The target is a RelE/StbE family addiction module toxin from the Terrabacteria group.

Target sequence: MNYQIKFIPEALNDMKRLDHSVQPQVVKGIQKVSQNPVSINQGGYGKPLGNKDGTNLAGLYKIKFRGIGIRVVYSVEEHDGVMNIIVVSVRADNQVYQEAAKRRTKHDL

Starting binder: MVKEFMKKVKAGTASEDEKFMFLVQLAQQDDTIALVKELLSELEKAGFKGSDFYNQAEAWLKSLQVPNVDELIDYGYGKNGYDDDPYDAENQ

In silico complex, binder last:
């Protein structure tokens, strides 16, 4: 069962900054994960994030793309079948993950 | 679905966000390549060849001819040393 993919406005802007040839690859990967976006520990595709240095990412998940260095951070609403895309970034550093936590709180995700 | 969205394009009422999300919607379909080709054809017929939206859809078509999607995702089995992300739950 495919979860509905939604982008928060900031994540949509992240996608639009990507090269046009990279965008569909990221979308294809997100589409694959949307088939079962829950934790890999539950048999899904989602790699769970946690807390580090005061940044709370527990309950969020990551997709890492091979070779192109892109990470996607998302949340899951299992009851409603929704996969919320929160960040799309070419880097995985503290500022990106701090931004993910900020966006999550702003959008109550 | 292409012809219905083209009504908005021809009317000038399709925002840039709506255009991008339409491409995302097409990418979720089993016949994505055929649908993107149909979109390009409809755009050209309506006089939009060379527009930003046309160029974006054309770039998508070219990249959709890439290999298996599972080769795109690093599922992280075993952590072979090229990504040791401290924010992963397993590293905390």
């Amino acid at each position: 069962m495919n979860y509905q993919i939604k982008f928060i406005p900031e994540a949509l802007n992240d996608m639009k900054r990507l090269d046009h040839s990279v965008q569909p690859q990221v979308v294809k990967g997100i589409q694959k994960v949307s088939q079962n976006p829950v934790s890999i520990n539950q048999g899904g595709y989602g790699k769970p994030l946690g807390n580090k240095d005061g940044t709370n990412l527990a309950g969020l998940y990551k997709i890492k793309f091979r070779g192109i260095g892109i990470r996607v951070v998302y949340s899951v609403e299992e009851h409603d079948g929704v996969m919320n895309i929160i960040v799309v970034s070419v880097r995985a550093d503290n500022q990106v993950y701090q931004e993910a936590a900020k966006r999550r709180t702003k959008h109550d995700l | 679905m292409v012809k219905e969205f083209m009504k908005k394009v021809k009317a000038g009422t399709a925002s840039e966000d709506e255009k991008f999300m339409f491409l995302v919607q097409l990418a979720q379909q089993d016949d994505t390549i055929a649908l993107v080709k149909e979109l390009l054809s409809e755009l050209e017929k309506a006089g939009f060849k060379g527009s930003d939206f046309y160029n974006q859809a054309e770039a998508w078509l070219k990249s959709l001819q890439v290999p298996n999607v599972d080769e795109l995702i690093d599922y992280g089995y075993g952590k072979n040393g090229y990504d040791d992300d401290p924010y992963d739950a397993e590293n905390q």

Every structure and effect described here is a computational prediction, not a measurement.

## Candidate 1: position 28

The first mutation is Q to L at position 28, in the binder's second helix, where the glutamine rests against target I5. It is predicted to improve binding and becomes the running best.

The leucine keeps I5 and also reaches target V27 and Q31, with a backbone hydrogen bond to Q31. Binder A27 now meets the target too, although some contacts elsewhere drop away. A nonpolar side chain probably suits the greasy surface of I5 and V27 better than an amide does.

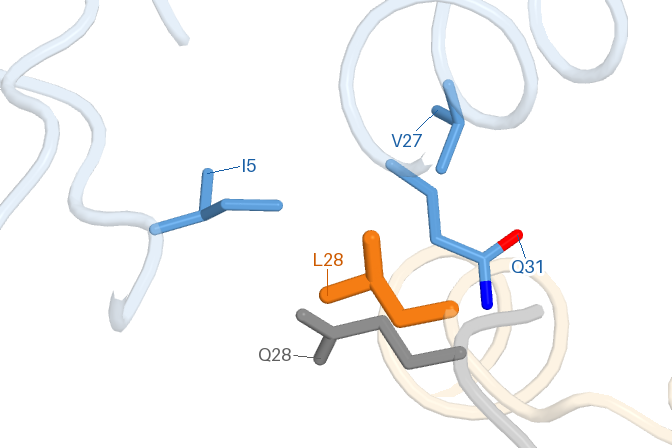
Q to L at position 28, with the old side chain in gray, the new one in orange, and target I5, V27 and Q31 in blue. The close-ups each come from a single predicted structure, whose polar contacts are dashed; the text goes by what most predictions agree on, which may be fewer bonds.

## Candidate 2: position 67

Next comes P to M at position 67, a loop site with no lasting hold on the target. Predicted affinity is much higher, and the mutation is carried forward.

The methionine lies against target P24, Q25 and K28, while binder L72 takes over a K28 contact from binder V69. The likely gain comes from covering a stretch of target helix that proline leaves unused.

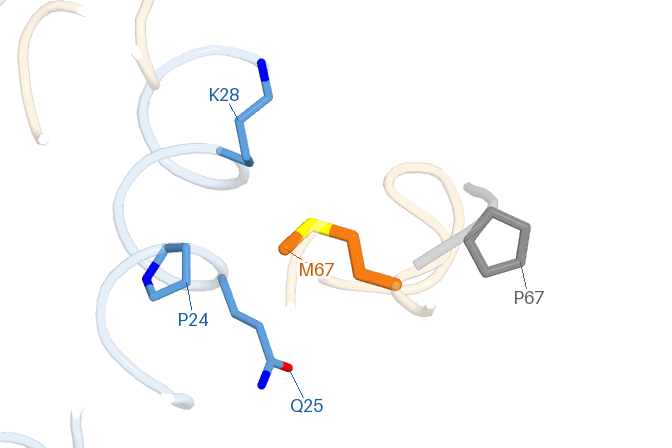
P to M at position 67 beside target P24, Q25 and K28, with the old binder overlaid on the new pose.

## Candidate 3: position 82

Y to E at position 82 replaces a loop tyrosine that makes no consistent target contact. Predicted binding is essentially unchanged, so the running best stands. The glutamate finds no partner either, which may be why the added charge brings nothing.

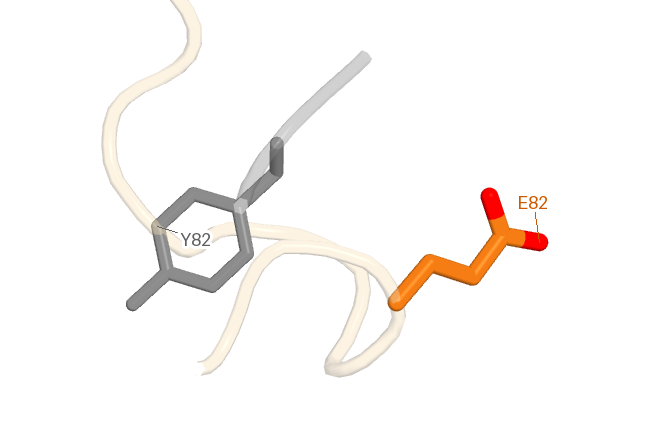
Y to E at position 82, with the old binder overlaid on the new pose and no target residue near enough to show.

## Candidate 4: position 81

The neighboring glycine, also free of stable target contacts, changes from G to S at position 81. Predicted affinity stays level, and the glycine is retained. Serine's hydroxyl could form a hydrogen bond, but it makes no lasting one with the target.

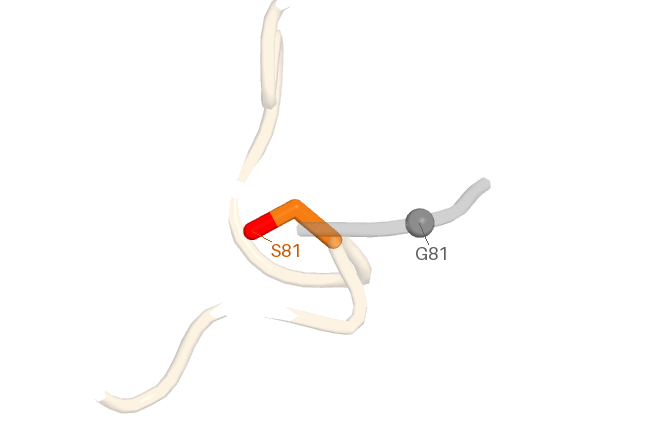
G to S at position 81, with no target residue close enough to draw.

## Candidate 5: position 67

M to I at position 67 swaps out the methionine lying against target P24, Q25 and K28. The predicted effect is negligible, and methionine stays.

Isoleucine holds P24 and Q25 but lets go of K28. This suggests that covering P24 and Q25 is the main job here, and that either hydrophobic side chain can do it.

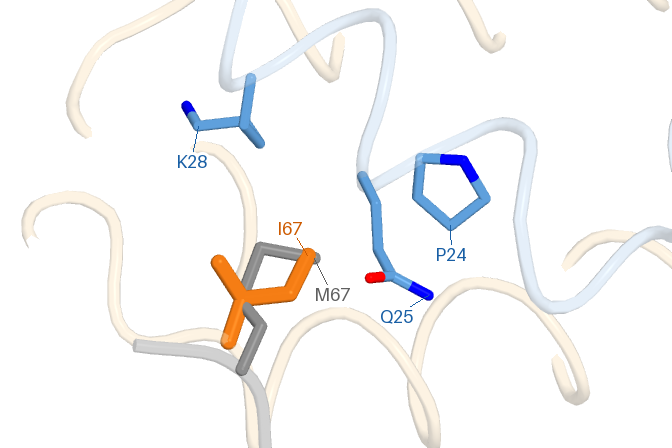
M to I at position 67, with target P24, Q25 and K28.

## Candidate 6: position 27

In the second helix, A to K at position 27 replaces an alanine that touches target V27 and hydrogen bonds through its backbone to target K28. The mutation is predicted to impair binding severely and is dropped.

No reliable bound arrangement emerges, so there are no new contacts to interpret. Plausibly, lysine is too long for the space, and its positive charge is unwelcome beside K28.

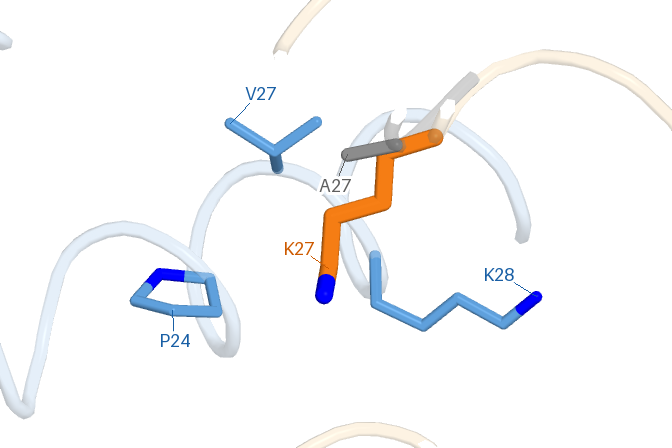
A to K at position 27, with target P24, V27 and K28.

## Candidate 7: positions 20 and 24

This candidate combines F to L at position 20 with V to I at position 24, both in the second helix. The phenylalanine touches target L12, M15, K16 and Q23, and the valine touches target F7 and V27. Together they are predicted to improve binding, and both mutations join the running best.

The leucine gives up only Q23, while the isoleucine keeps F7 and V27. Binder D17 also gains contact with target L12, and binder A59 with target H20. Less bulk at one site and more at the other may seat the helix better, but neither mutation can be credited alone.

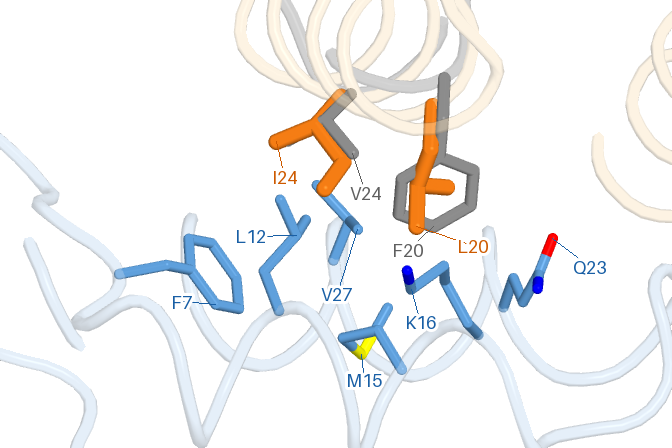
F to L at position 20 and V to I at position 24, with target F7, L12, M15, K16, Q23 and V27.

## Candidate 8: position 85

D to A at position 85 removes a loop aspartate that forms a salt bridge with target K62 and a hydrogen bond with target Y97. Predicted affinity hardly moves, leaving the running best as it is.

Alanine makes no lasting contact, but binder D84 now pairs with target K62 and R71. The neighboring acid may be compensating.

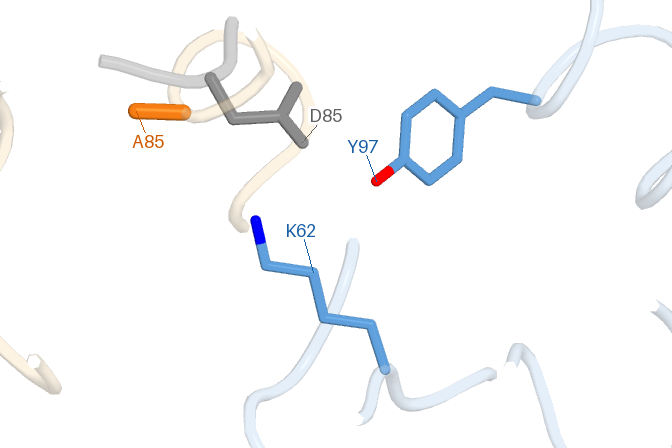
D to A at position 85, with target K62 and Y97.

## Candidate 9: position 83

In the same loop, D to E at position 83 lengthens an acid that pairs with target K62 and R71 and leans on K64. Binding is predicted to be much the same, so aspartate remains.

Glutamate keeps only the R71 salt bridge. The loss may be cheap because binder D85 and D88 still engage target K62.

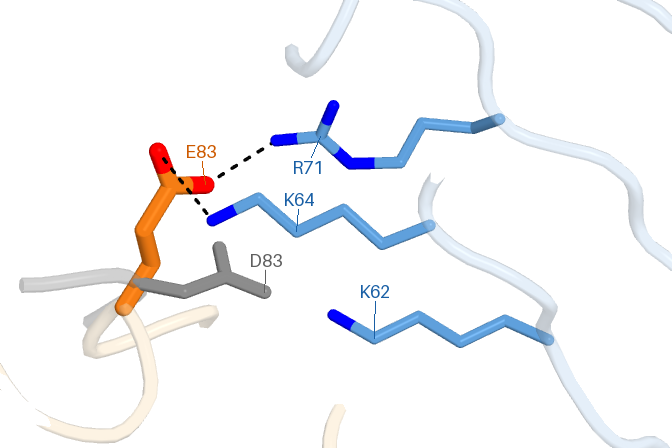
D to E at position 83, with target K62, K64 and R71.

## Candidate 10: position 89

Near the binder's end, A to V at position 89 enlarges a residue that sits against target P48 and L49 and shares a backbone hydrogen bond with P48. There is no appreciable change in predicted affinity, and the mutation is not kept.

Valine preserves those contacts, as might be expected where much of the grip appears to come from the backbone.

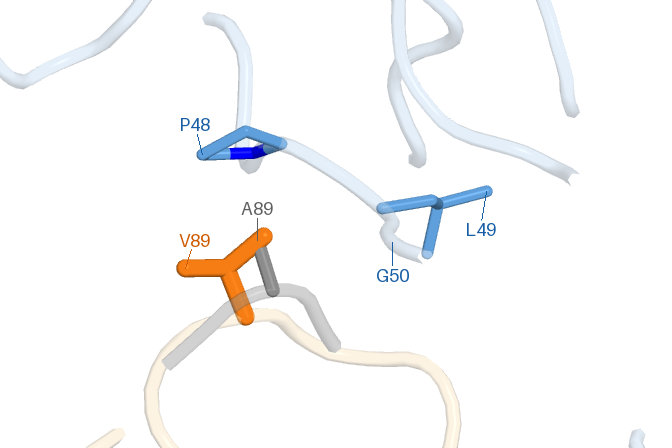
A to V at position 89, with target P48, L49 and G50.

## Candidate 11: positions 24 and 82

Here I to L at position 24 accompanies Y to L at position 82. The isoleucine touches target F7 and V27, while the tyrosine has no regular partner. Predicted affinity is lower, and both mutations are set aside.

Binder L24 keeps V27 but loses F7, binder D17 loses target L12, and position 82 stays unengaged. Leucine's different branching at 24 is the likelier cause, since 82 tolerates glutamate, though the pair does not isolate it.

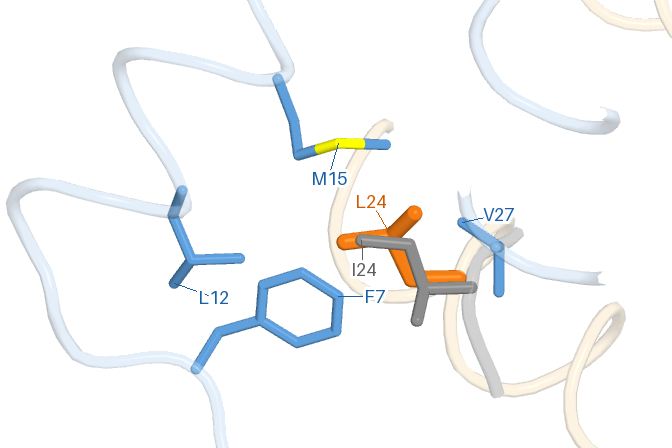
I to L at position 24, with target F7, L12, M15 and V27.

## Candidate 12: position 69

V to I at position 69 alters a loop residue that only grazes target K28 and K32. Predicted binding holds steady, and valine stays. Isoleucine merely brushes K28, so its extra carbon seems to bury little.

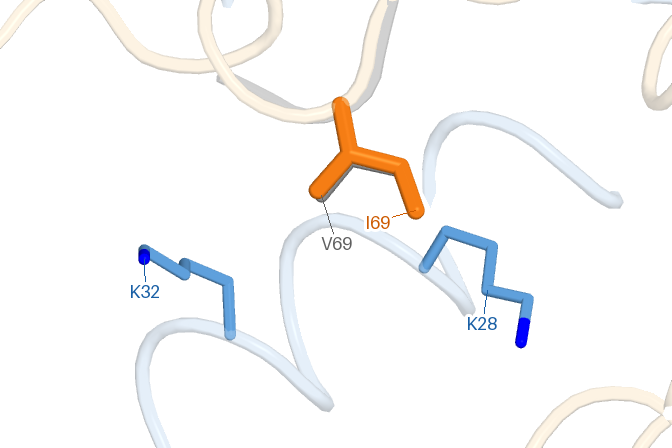
V to I at position 69, with target K28 and K32.

## Candidate 13: positions 67 and 92

M to H at position 67 is paired with Q to N at position 92. The methionine covers target P24, Q25 and K28. The terminal glutamine touches target G50 and N51 and hydrogen bonds to the N51 backbone. The combination is predicted to impair binding and is discarded.

Histidine retains only Q25, asparagine retains only the hydrogen bond, and binder V69 replaces L72 against target K28. Thinner packing at either mutated site could account for the decline.

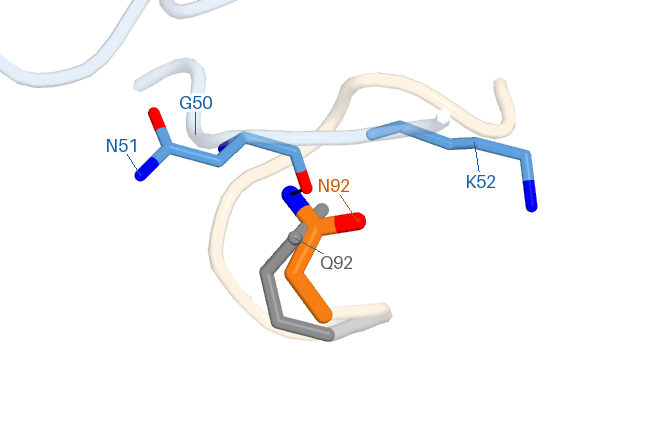
Q to N at position 92, with target G50, N51 and K52.

## Candidate 14: position 63

In the fourth helix, S to A at position 63 replaces a serine that touches target S21 and hydrogen bonds to its backbone. Predicted affinity is about equal, so the running best keeps serine. Alanine still touches S21, suggesting that the hydrogen bond adds little.

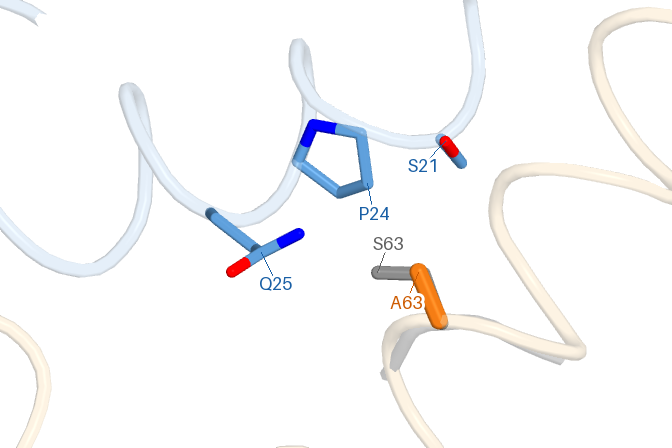
S to A at position 63, with target S21, P24 and Q25.

## Candidate 15: position 87

Y to V at position 87 shrinks a loop residue that contacts target K52, T55, L57, N94 and Y97, with hydrogen bonds to G50 and N94. The mutation leaves predicted binding about where it is and is not adopted.

Valine has no stable target contact, and binder D85 trades target Y97 for a salt bridge with target K64. The contacts do not readily explain why so much can be lost so cheaply.

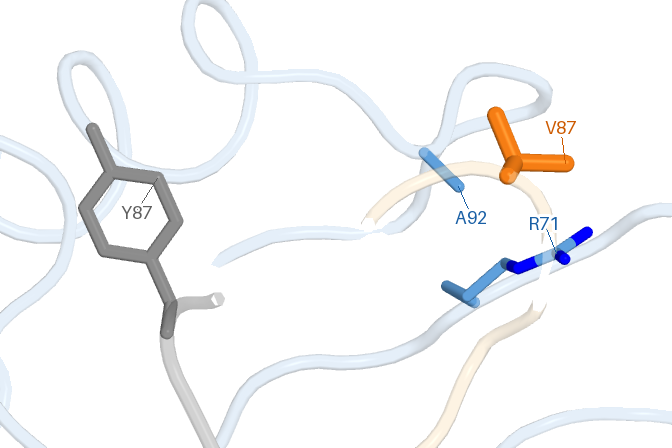
Y to V at position 87 with target R71 and A92, and the old binder overlaid on the new pose.

## Candidate 16: position 85

D to M at position 85 puts a long, nonpolar side chain in place of the acid that engages target K62 and Y97. Predicted affinity is similar, and aspartate is retained.

Methionine settles on no partner, and binder P86 and Y87 lose some contacts. As with alanine, this position appears to contribute little of its own.

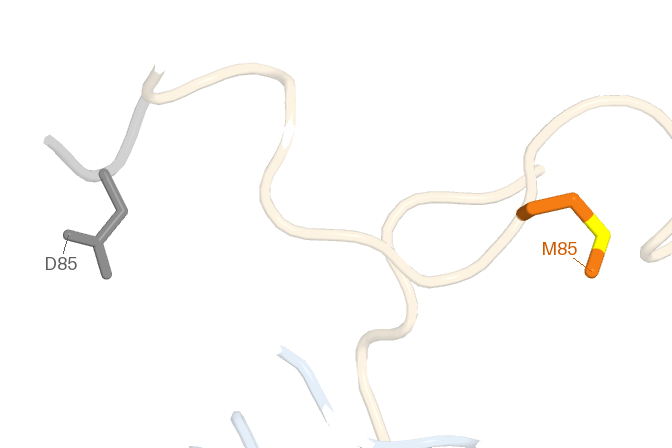
D to M at position 85, with the old binder overlaid on the new pose and no target residue within drawing range.

## Candidate 17: position 20

L to Q at position 20 replaces the leucine nestled against target L12, M15 and K16. Predicted affinity is far lower, so leucine stays.

Glutamine still reaches L12 and K16 but loses M15. A polar amide probably pays a price for leaving water to sit on this hydrophobic patch.

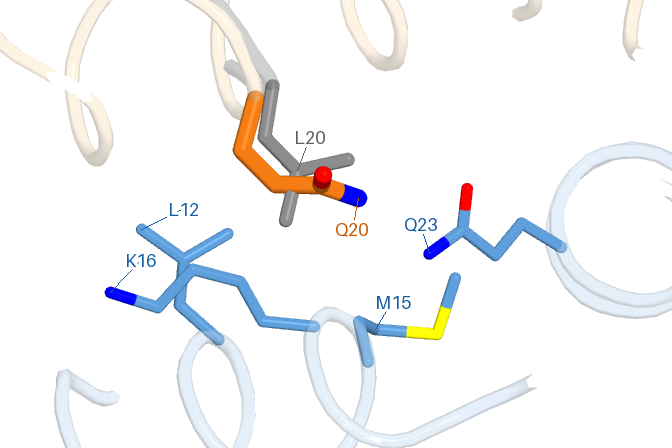
L to Q at position 20, with target L12, M15, K16 and Q23.

## What the predictions favor

The overall best is candidate 7, with much higher predicted affinity than the start. It carries F to L at position 20, V to I at position 24, Q to L at position 28 and P to M at position 67.

Final binder: MVKEFMKKVKAGTASEDEKLMFLIQLALQDDTIALVKELLSELEKAGFKGSDFYNQAEAWLKSLQVMNVDELIDYGYGKNGYDDDPYDAENQ

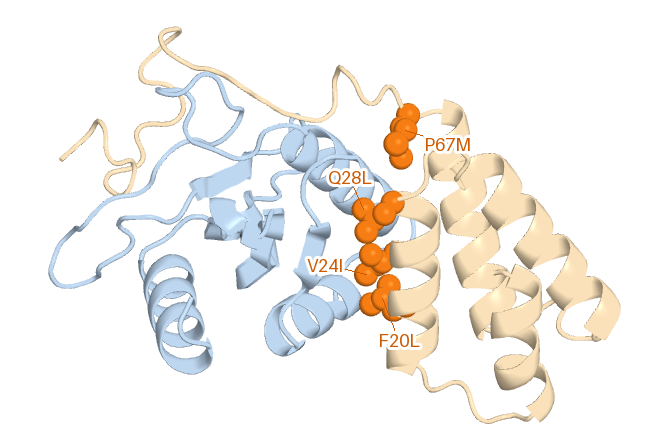
The final complex, with the target in pale blue, the binder in pale orange and the side chains that differ from the start as orange spheres.

The predictions favor a closely fitted hydrophobic face on the binder's second helix: leucine at 20 against target L12 and M15, isoleucine at 24 against F7 and V27, a small alanine at 27, and leucine at 28 against I5 and V27. At loop position 67, they favor methionine or isoleucine over target P24 and Q25.

Binder W60, L64, L72 and I73 add packing, and binder residues 72 and 74 pair backbone to backbone with target R66 and K64, though no candidate tests these positions. The acidic tail complements target K47, K62 and R71, yet individual mutations at binder positions 81, 82, 83, 85, 87 and 89 make little predicted difference.

The clearest things to avoid are polar glutamine at 20 and long, positively charged lysine at 27. Leucine at 24, histidine at 67 and asparagine at 92 also deserve caution, although each is seen only alongside another mutation.